# Side-chain variation in a nanobody modelled against a GNAT acetyltransferase

The target is a GNAT family acetyltransferase from Bacillota. The site considered here spans helices, strands and loops, and mixes hydrophobic side chains with charged and polar ones.

Target sequence: MTERIIDEELKLIPYYRNDEASLPWYQDLDVCKQVDNRDEPYDLDLLHAMYDYLSSHGDCYYIEYKGTLVGDVSLRDNAEVAIVVCKEYQNQHIGRRCVEDMLKLAKEKGMDTVKANIYSFNGQSRRMFEAVGFKKIDEEWYEYQSR

The binder is a nanobody of 126 residues, with this starting sequence: QVQLVETGGGLVQPGGSLRLSCTASGFTFSNYAMNWVRQAPGKGLEWLSGIEYGDGETYYADSVKGRFTISRDNAKNTLYLQMNSLQPDDTAVYFCAKQRPSKVYIFGYLSNLDYWGQGTQVTVSS

The two are predicted to dock like this:
């Protein structure tokens, strides 16, 4: 798995163990609530279990923006996309650009449909996925039809 | 209107086998990971097994690995637990539970389960 260059400021780095960078993202309770509806921060065991699962069942990347790791994005073998951008870097279209690149990766893999699970209370994420072109197909499921 | 209905419980002798079924409705069954959990008399909840959506990977607690087998039939919206070599310590109410929609499919965390069936009693006794 190789890095993906989105533009001059933004690239996706294949996952590697980097707890110093990534654990703080999952110490923010708003992020934990948005990601999987948790009211507690992740500990290292949970963080490692998450990344081990994502990297063994698909492609998992860190998001590097202007040289700084600011989140992660993954595309599972079942064509499910997921993304976390840390709070300080949200609302800069980083999430949208990363999801658009995952759609390109999905097309390279022959995936005609890409899906995302987005909680009903996560309006920010829902608006971003809709702007990319995802359509709501179930209470918590969004889908993008590739061409 | 998520509903999960367990069947197949009952009385069995030590060393015997049972197959539990859980019929799901009110959601797209094939899109969600599913789990079995039990509660022995006077004890807390114990996670037993999980299966990823689709025909995905299966996971087991050490206490049942090798004896219990989880499976699913997505065409029938049904989850199964095959239980072999049952012992009196397996006496419990067995629950089918739907995994919370999540970006991470981590099994063994009861807080990841959002909807539960009413349970079916399994009694292992001579």
């Amino acid at each position: 798995m190789t890095e993906r260059i989105i533009d001059e400021e933004l690239k996706l780095i294949p996952y590697y163990r980097n707890d110093e960078a990534s654990l703080p993202w999952y110490q923010d309770l708003d992020v934990c609530k948005q990601v999987d509806n948790r009211d507690e921060p992740y500990d290292l065991d949970l963080l490692h279990a998450m990344y081990d699962y994502l990297s063994s069942h698909g492609d998992c990347y860190y998001i590097e923006y202007k040289g700084t790791l600011v989140g992660d994005v993954s595309l599972r073998d079942n064509a499910e996309v997921a993304i976390v951008v840390c709070k300080e870097y949200q609302n800069q279209h980083i999430g949208r650009r990363c999801v658009e690149d995952m759609l390109k990766l999905a097309k390279e893999k022959g995936m005609d449909t890409v899906k995302a699970n987005i909680y009903s209370f996560n309006g920010q994420s829902r608006r971003m996925f809709e702007a990319v072109g995802f359509k709501k197909i179930d209470e918590e499921w969004y889908e993008y039809q590739s061409r | 209107q998520v509903q999960l209905v367990e069947t197949g419980g009952g009385l069995v002798q030590p060393g015997g086998s049972l197959r539990l079924s859980c019929t799901a409705s009110g959601f797209t069954f094939s899109n969600y990971a599913m789990n079995w959990v039990r509660q022995a008399p006077g004890k807390g909840l114990e996670w037993l097994s999980g299966i990823e959506y689709g025909d995905g990977e299966t996971y087991y607690a050490d206490s049942v690995k090798g004896r219990f087998t989880i499976s699913r039939d997505n065409a029938k919206n049904t989850l199964y637990l095959q239980m072999n070599s049952l012992q009196p310590d397996d006496t419990a109410v067995y629950f089918c539970a739907k995994q919370r929609p999540s970006k991470v499919y981590i099994f063994g965390y009861l807080s990841n389960l959002d909807y539960w069936g009413q349970g079916t009693q399994v009694t292992v006794s001579s």

No binding was measured; all structures and outcomes are computed predictions. Residues are numbered sequentially along each chain, without an antibody numbering scheme. Each round alters the running best and is compared with it.

## 1. Position 112

The first change is tryptophan in place of Asn112, a residue of the third binding loop (CDR3) that hydrogen-bonds to the target's Arg38. The change improves predicted binding and is carried forward. Trp112 rests against the target's Leu46, suggesting that burying nonpolar surface is worth more here than the hydrogen bond.

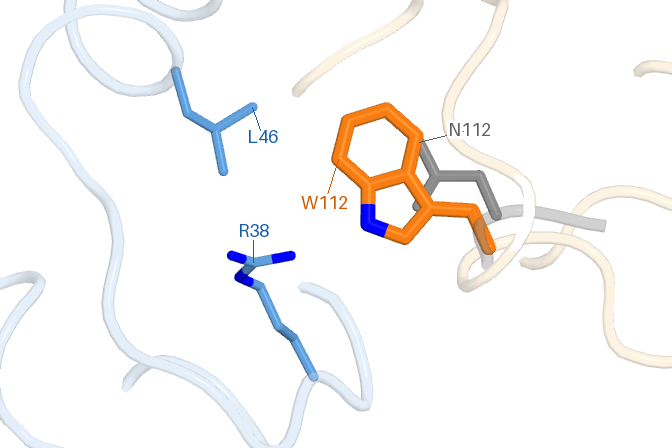
Tryptophan (orange) in place of Asn112 (gray), with target residues Arg38 and Leu46 (blue). Each close-up shows one of several predicted models, with close polar atoms joined by dashes; the description keeps to bonds found in a majority of the models.

## 2. Positions 52 and 103

This round puts valine in place of Glu52 in CDR2 and alanine in place of Lys103 in CDR3. Glu52 only grazes the target's Tyr53. Lys103 forms a salt bridge with the target's Asp72, hydrogen-bonds to Tyr26, makes a backbone hydrogen bond with Asp36, and lies against Val35, Met50, Leu54, Ala82 and Val84.

According to the structural model, the pair greatly decreases binding, and it is discarded. No reliable pose emerges. Losing the extensively engaged lysine is the likelier cause, although the two changes are not separated.

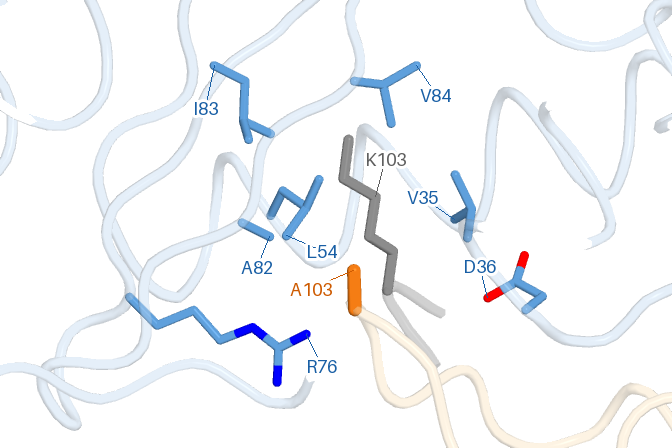
Alanine in place of Lys103, with target residues including Val35, Asp36, Leu54, Ala82 and Val84.

## 3. Positions 104 and 105

CDR3 receives glycine in place of Val104 and valine in place of Tyr105. On the target, Val104 contacts Tyr42, Leu46 and Met50, while Tyr105 lies against Tyr53 and Arg76. In short, better binding is predicted, and both changes join the running best.

Gly104 only brushes the target's Tyr53 and Leu54, and Val105 retains the contact with that tyrosine. The binder's Glu52 now packs against and hydrogen-bonds to the same tyrosine, while the binder's own Tyr53 trades a hydrogen bond to the target's Asn78 for one to Arg76. Ser102 loses its bond to the target's Asp36. Smaller side chains may let CDR2 settle more favorably, but neither change can be credited alone.

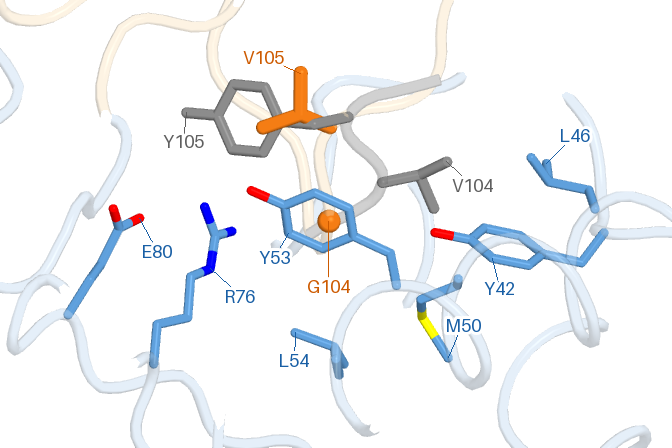
Glycine in place of Val104 and valine in place of Tyr105, with target residues including Tyr42, Leu46, Met50, Tyr53 and Arg76.

## 4. Position 103

Threonine is tried in place of Lys103, which still pairs with the target's Asp72 and touches Val35, Met50, Leu54 and Val84. The change sharply weakens predicted binding, so lysine stays. The variant cannot be placed with confidence. Threonine is short and neutral, and presumably cannot replace a side chain that runs past hydrophobic residues to deliver a positive charge.

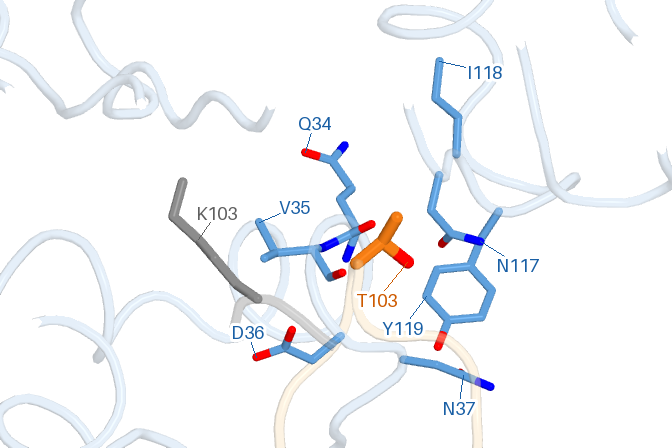
Threonine in place of Lys103, laid onto the earlier design's pose, with target residues including Val35, Asp36 and Asn117.

## 5. Positions 53 and 54

CDR2 takes alanine in place of Tyr53 and serine in place of Gly54. The tyrosine hydrogen-bonds to the target's Arg76 and Glu80 and leans on Trp141, while the glycine skims Asn78. In the model, these changes greatly decrease binding, and neither is kept. There is no dependable pose to inspect. Alanine would forfeit the tyrosine's ring and hydroxyl, and serine may restrict the turn, so either could contribute.

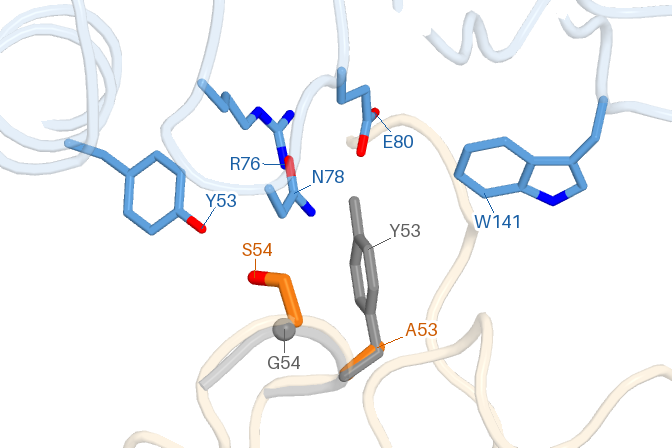
Alanine in place of Tyr53 and serine in place of Gly54, laid onto the earlier design's pose, with target residues including Arg76, Asn78, Glu80 and Trp141.

## 6. Positions 31 and 112

Tryptophan in place of Asn31, in CDR1, is combined with asparagine in place of Trp112. Asn31 contacts the target's Trp141, and Trp112 at this stage contacts its Asp36. The computed verdict is likely worse binding, and the running best stands.

Trp31 covers the target's Ile137, Asp138 and Trp141, but Asn112 hardly reaches Arg38. Among other shifts, the binder's Thr28 and Tyr53 lose hydrogen bonds to the target's Asp138 and Glu80, respectively. Given round 1, removing Trp112 plausibly explains the decline, leaving the effect of Trp31 unresolved.

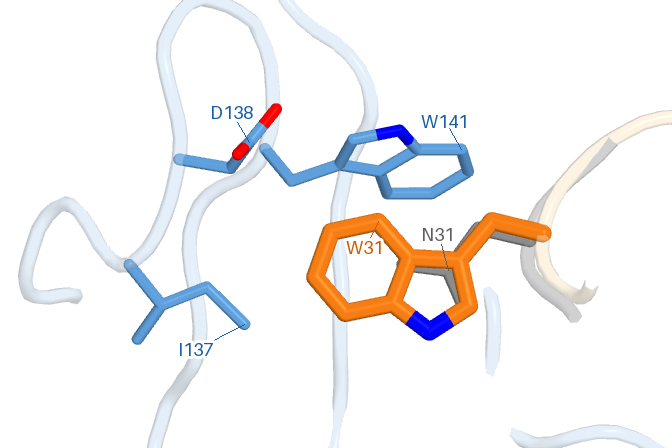
Tryptophan in place of Asn31, with target residues Ile137, Asp138 and Trp141.

## 7. Position 32

The change is leucine in place of Tyr32, a CDR1 residue that hydrogen-bonds to the target's Glu140 and Trp141. Leucine severely weakens predicted binding and is dropped. The model settles on no clear arrangement of the complex. Leucine's side chain cannot form hydrogen bonds, which probably accounts for part of the loss.

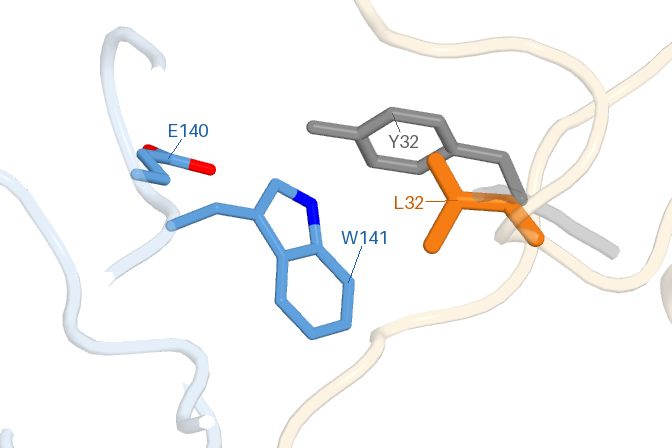
Leucine in place of Tyr32, with target residues Glu140 and Trp141.

## 8. Position 31

Here glycine stands in place of Asn31, which rests on the target's Trp141. According to the model, binding decreases greatly, and the change is rejected. Gly31 scarcely meets Trp141, the neighboring Tyr32 loses its hydrogen bond to that residue, and the binder's Arg100 no longer packs against the target's Asn37. A side chain at position 31 may both supply contact and steady CDR1.

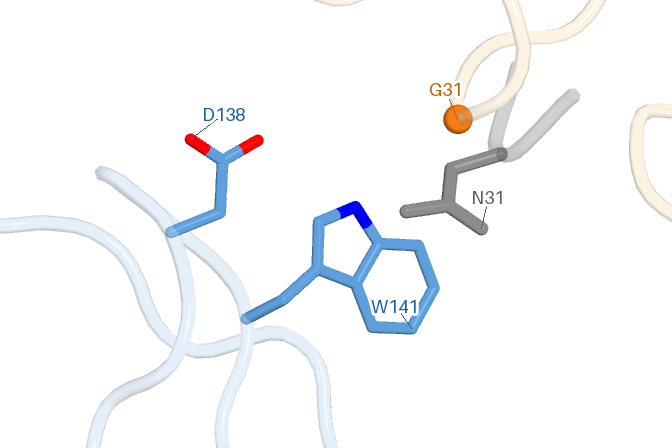
Glycine in place of Asn31, with target residues Asp138 and Trp141.

## 9. Positions 100 and 103

CDR3 receives tyrosine in place of Arg100 and tryptophan in place of Lys103. Arg100 hydrogen-bonds to the target's backbone at Asp36 and Asn37, and Lys103 holds the salt bridge with its Asp72. Much worse binding is expected, so both original residues remain. No trustworthy pose results. Tryptophan is uncharged and may be too bulky for the lysine's space; the separate cost of replacing Arg100 is unknown.

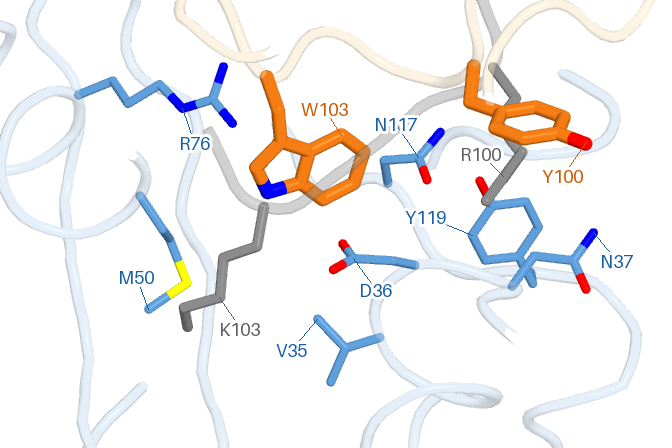
Tryptophan in place of Lys103 and tyrosine in place of Arg100, laid onto the earlier design's pose, with target residues including Val35, Asp36, Asn37 and Met50.

## 10. Position 102

Arginine is introduced in place of Ser102, a CDR3 residue in marginal contact with the target's Asp36. It greatly weakens predicted binding and is not retained. The binder's position becomes uncertain, so contacts offer no explanation. Despite the nearby negative charge, there may be too little room for arginine.

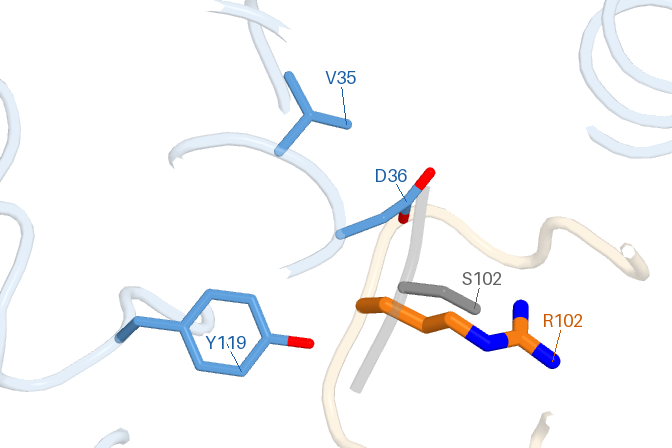
Arginine in place of Ser102, with target residues Val35, Asp36 and Tyr119.

## 11. Positions 31 and 109

This round pairs phenylalanine in place of Asn31 with serine in place of Tyr109. Asn31 sits against the target's Trp141, while Tyr109, in CDR3, only grazes its Leu46. The model indicates increased binding, and both changes are carried forward.

Phe31 spreads across the target's Ile137, Asp138 and Trp141, whereas Ser109 makes no lasting contact. The binder's Arg100 and Ile106 lose their packing with the target's Asn37 and Met50. Broader coverage at position 31 is a plausible source of the gain, though serine may also contribute.

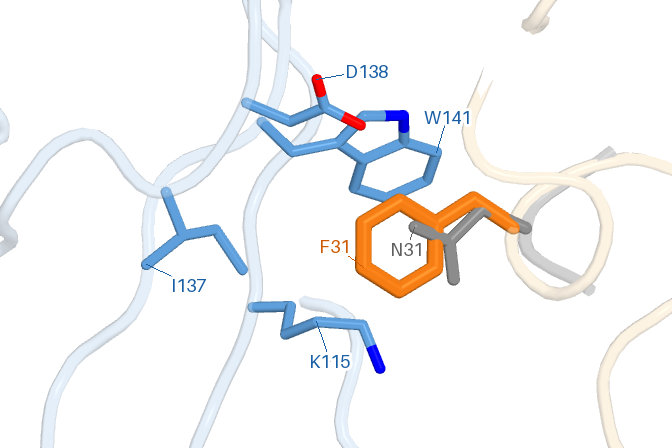
Phenylalanine in place of Asn31, with target residues Lys115, Ile137, Asp138 and Trp141.

## 12. Proline at position 31

Proline goes in place of Phe31, whose ring covers the target's Ile137, Asp138 and Trp141. In brief, the prediction is far worse binding, and phenylalanine stays. The complex has no well-defined pose. Proline offers less reach and constrains the backbone, which may distort CDR1.

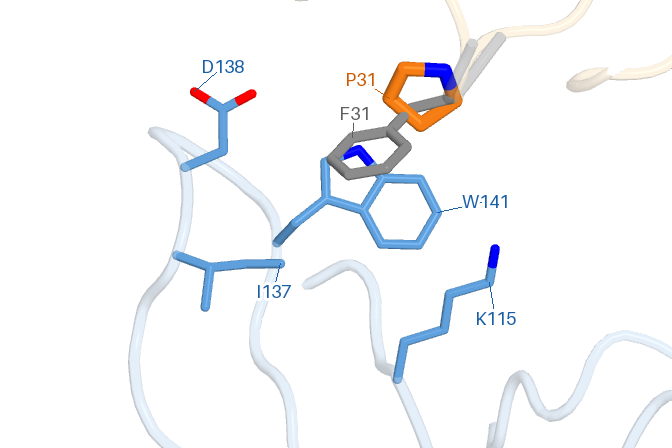
Proline in place of Phe31, with target residues Lys115, Ile137, Asp138 and Trp141.

## 13. Leucine at position 31

Leucine is tried in place of Phe31, over the same target patch of Ile137, Asp138 and Trp141. It has essentially no effect on predicted binding, and the running best keeps phenylalanine. Leu31 contacts the target's Lys115, Asp138 and Trp141, and the binder's Tyr53 switches a hydrogen bond from the target's Arg76 to Asn78. A sizeable hydrophobic side chain appears to suffice here without being aromatic.

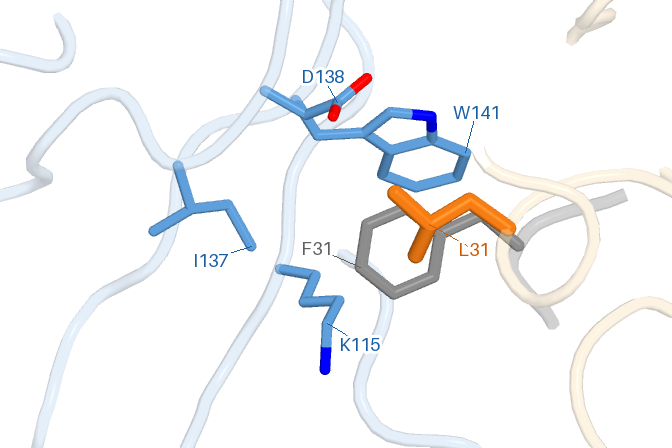
Leucine in place of Phe31, with target residues Lys115, Ile137, Asp138 and Trp141.

## 14. Positions 101 and 103

CDR3 takes leucine in place of both Pro101 and Lys103. Pro101 lies against the target's Asn117 and Tyr119, with a backbone hydrogen bond to the latter; Lys103 reaches past hydrophobic target residues to Tyr26 and Asp72. According to the model, binding decreases sharply, and the pair is set aside. No convincing pose is found. Hydrophobic bulk probably cannot substitute for the lysine's charged tip, although losing proline's rigidity may matter too.

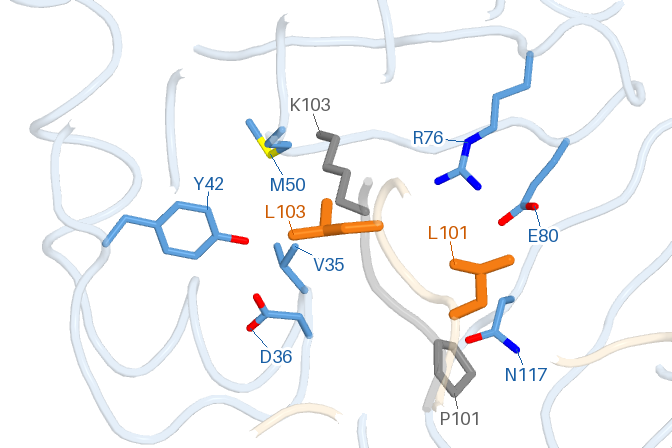
Leucine in place of both Lys103 and Pro101, with target residues including Val35, Asp36, Met50 and Asn117.

## 15. Positions 32 and 53

The binder receives methionine in place of Tyr32 and arginine in place of Tyr53. The first tyrosine hydrogen-bonds to the target's Glu140 and Trp141, the second to its Arg76 and Glu80. The prediction comes down to likely worse binding, and neither change is kept.

Met32 only brushes the target's Trp141. Arg53 contacts that tryptophan and forms a salt bridge with the target's Glu80, but also approaches its positively charged Arg76. Repulsion and the lost hydrogen bonds probably outweigh the new ion pair.

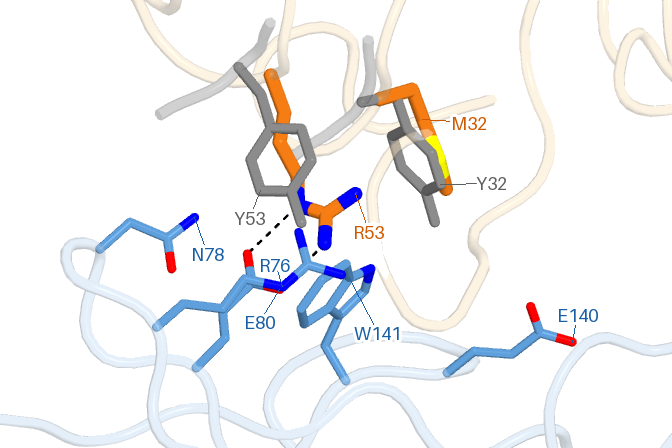
Arginine in place of Tyr53 and methionine in place of Tyr32, with target residues including Arg76, Glu80, Glu140 and Trp141.

## What the target favors

The best design overall comes from round 11. It differs from the start by Phe31, Gly104, Val105, Ser109 and Trp112, and is predicted to bind far better, with a confidently modelled interface.

Final sequence: QVQLVETGGGLVQPGGSLRLSCTASGFTFSFYAMNWVRQAPGKGLEWLSGIEYGDGETYYADSVKGRFTISRDNAKNTLYLQMNSLQPDDTAVYFCAKQRPSKGVIFGSLSWLDYWGQGTQVTVSS

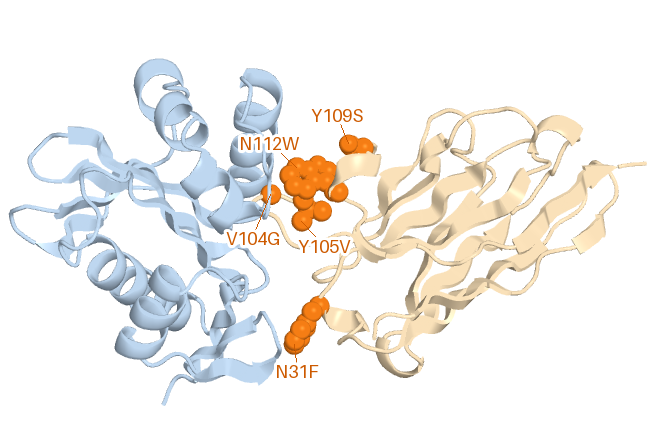
The final complex, with the target pale blue, the binder pale orange and the side chains that differ from the start as orange spheres.

The predictions most consistently favor lysine at binder position 103, where its aliphatic stem meets the target's Val35, Met50, Leu54 and Ala82 and its tip engages Tyr26 and Asp72. They also favor tyrosines at 32 and 53, which hydrogen-bond to the target's Glu140 and Trp141, and Arg76 and Glu80, respectively. Phenylalanine or leucine suits position 31, and tryptophan suits 112. Glycine and valine are preferred as a pair at 104 and 105. The binder's Glu52, Arg100 and Pro101 make further contacts, but none is tested alone.

The predictions argue against replacing Lys103 with a neutral residue, placing glycine or proline at 31, or putting arginine at 102. They also suggest caution with a positive charge at binder position 53, where the target presents an arginine beside the glutamate.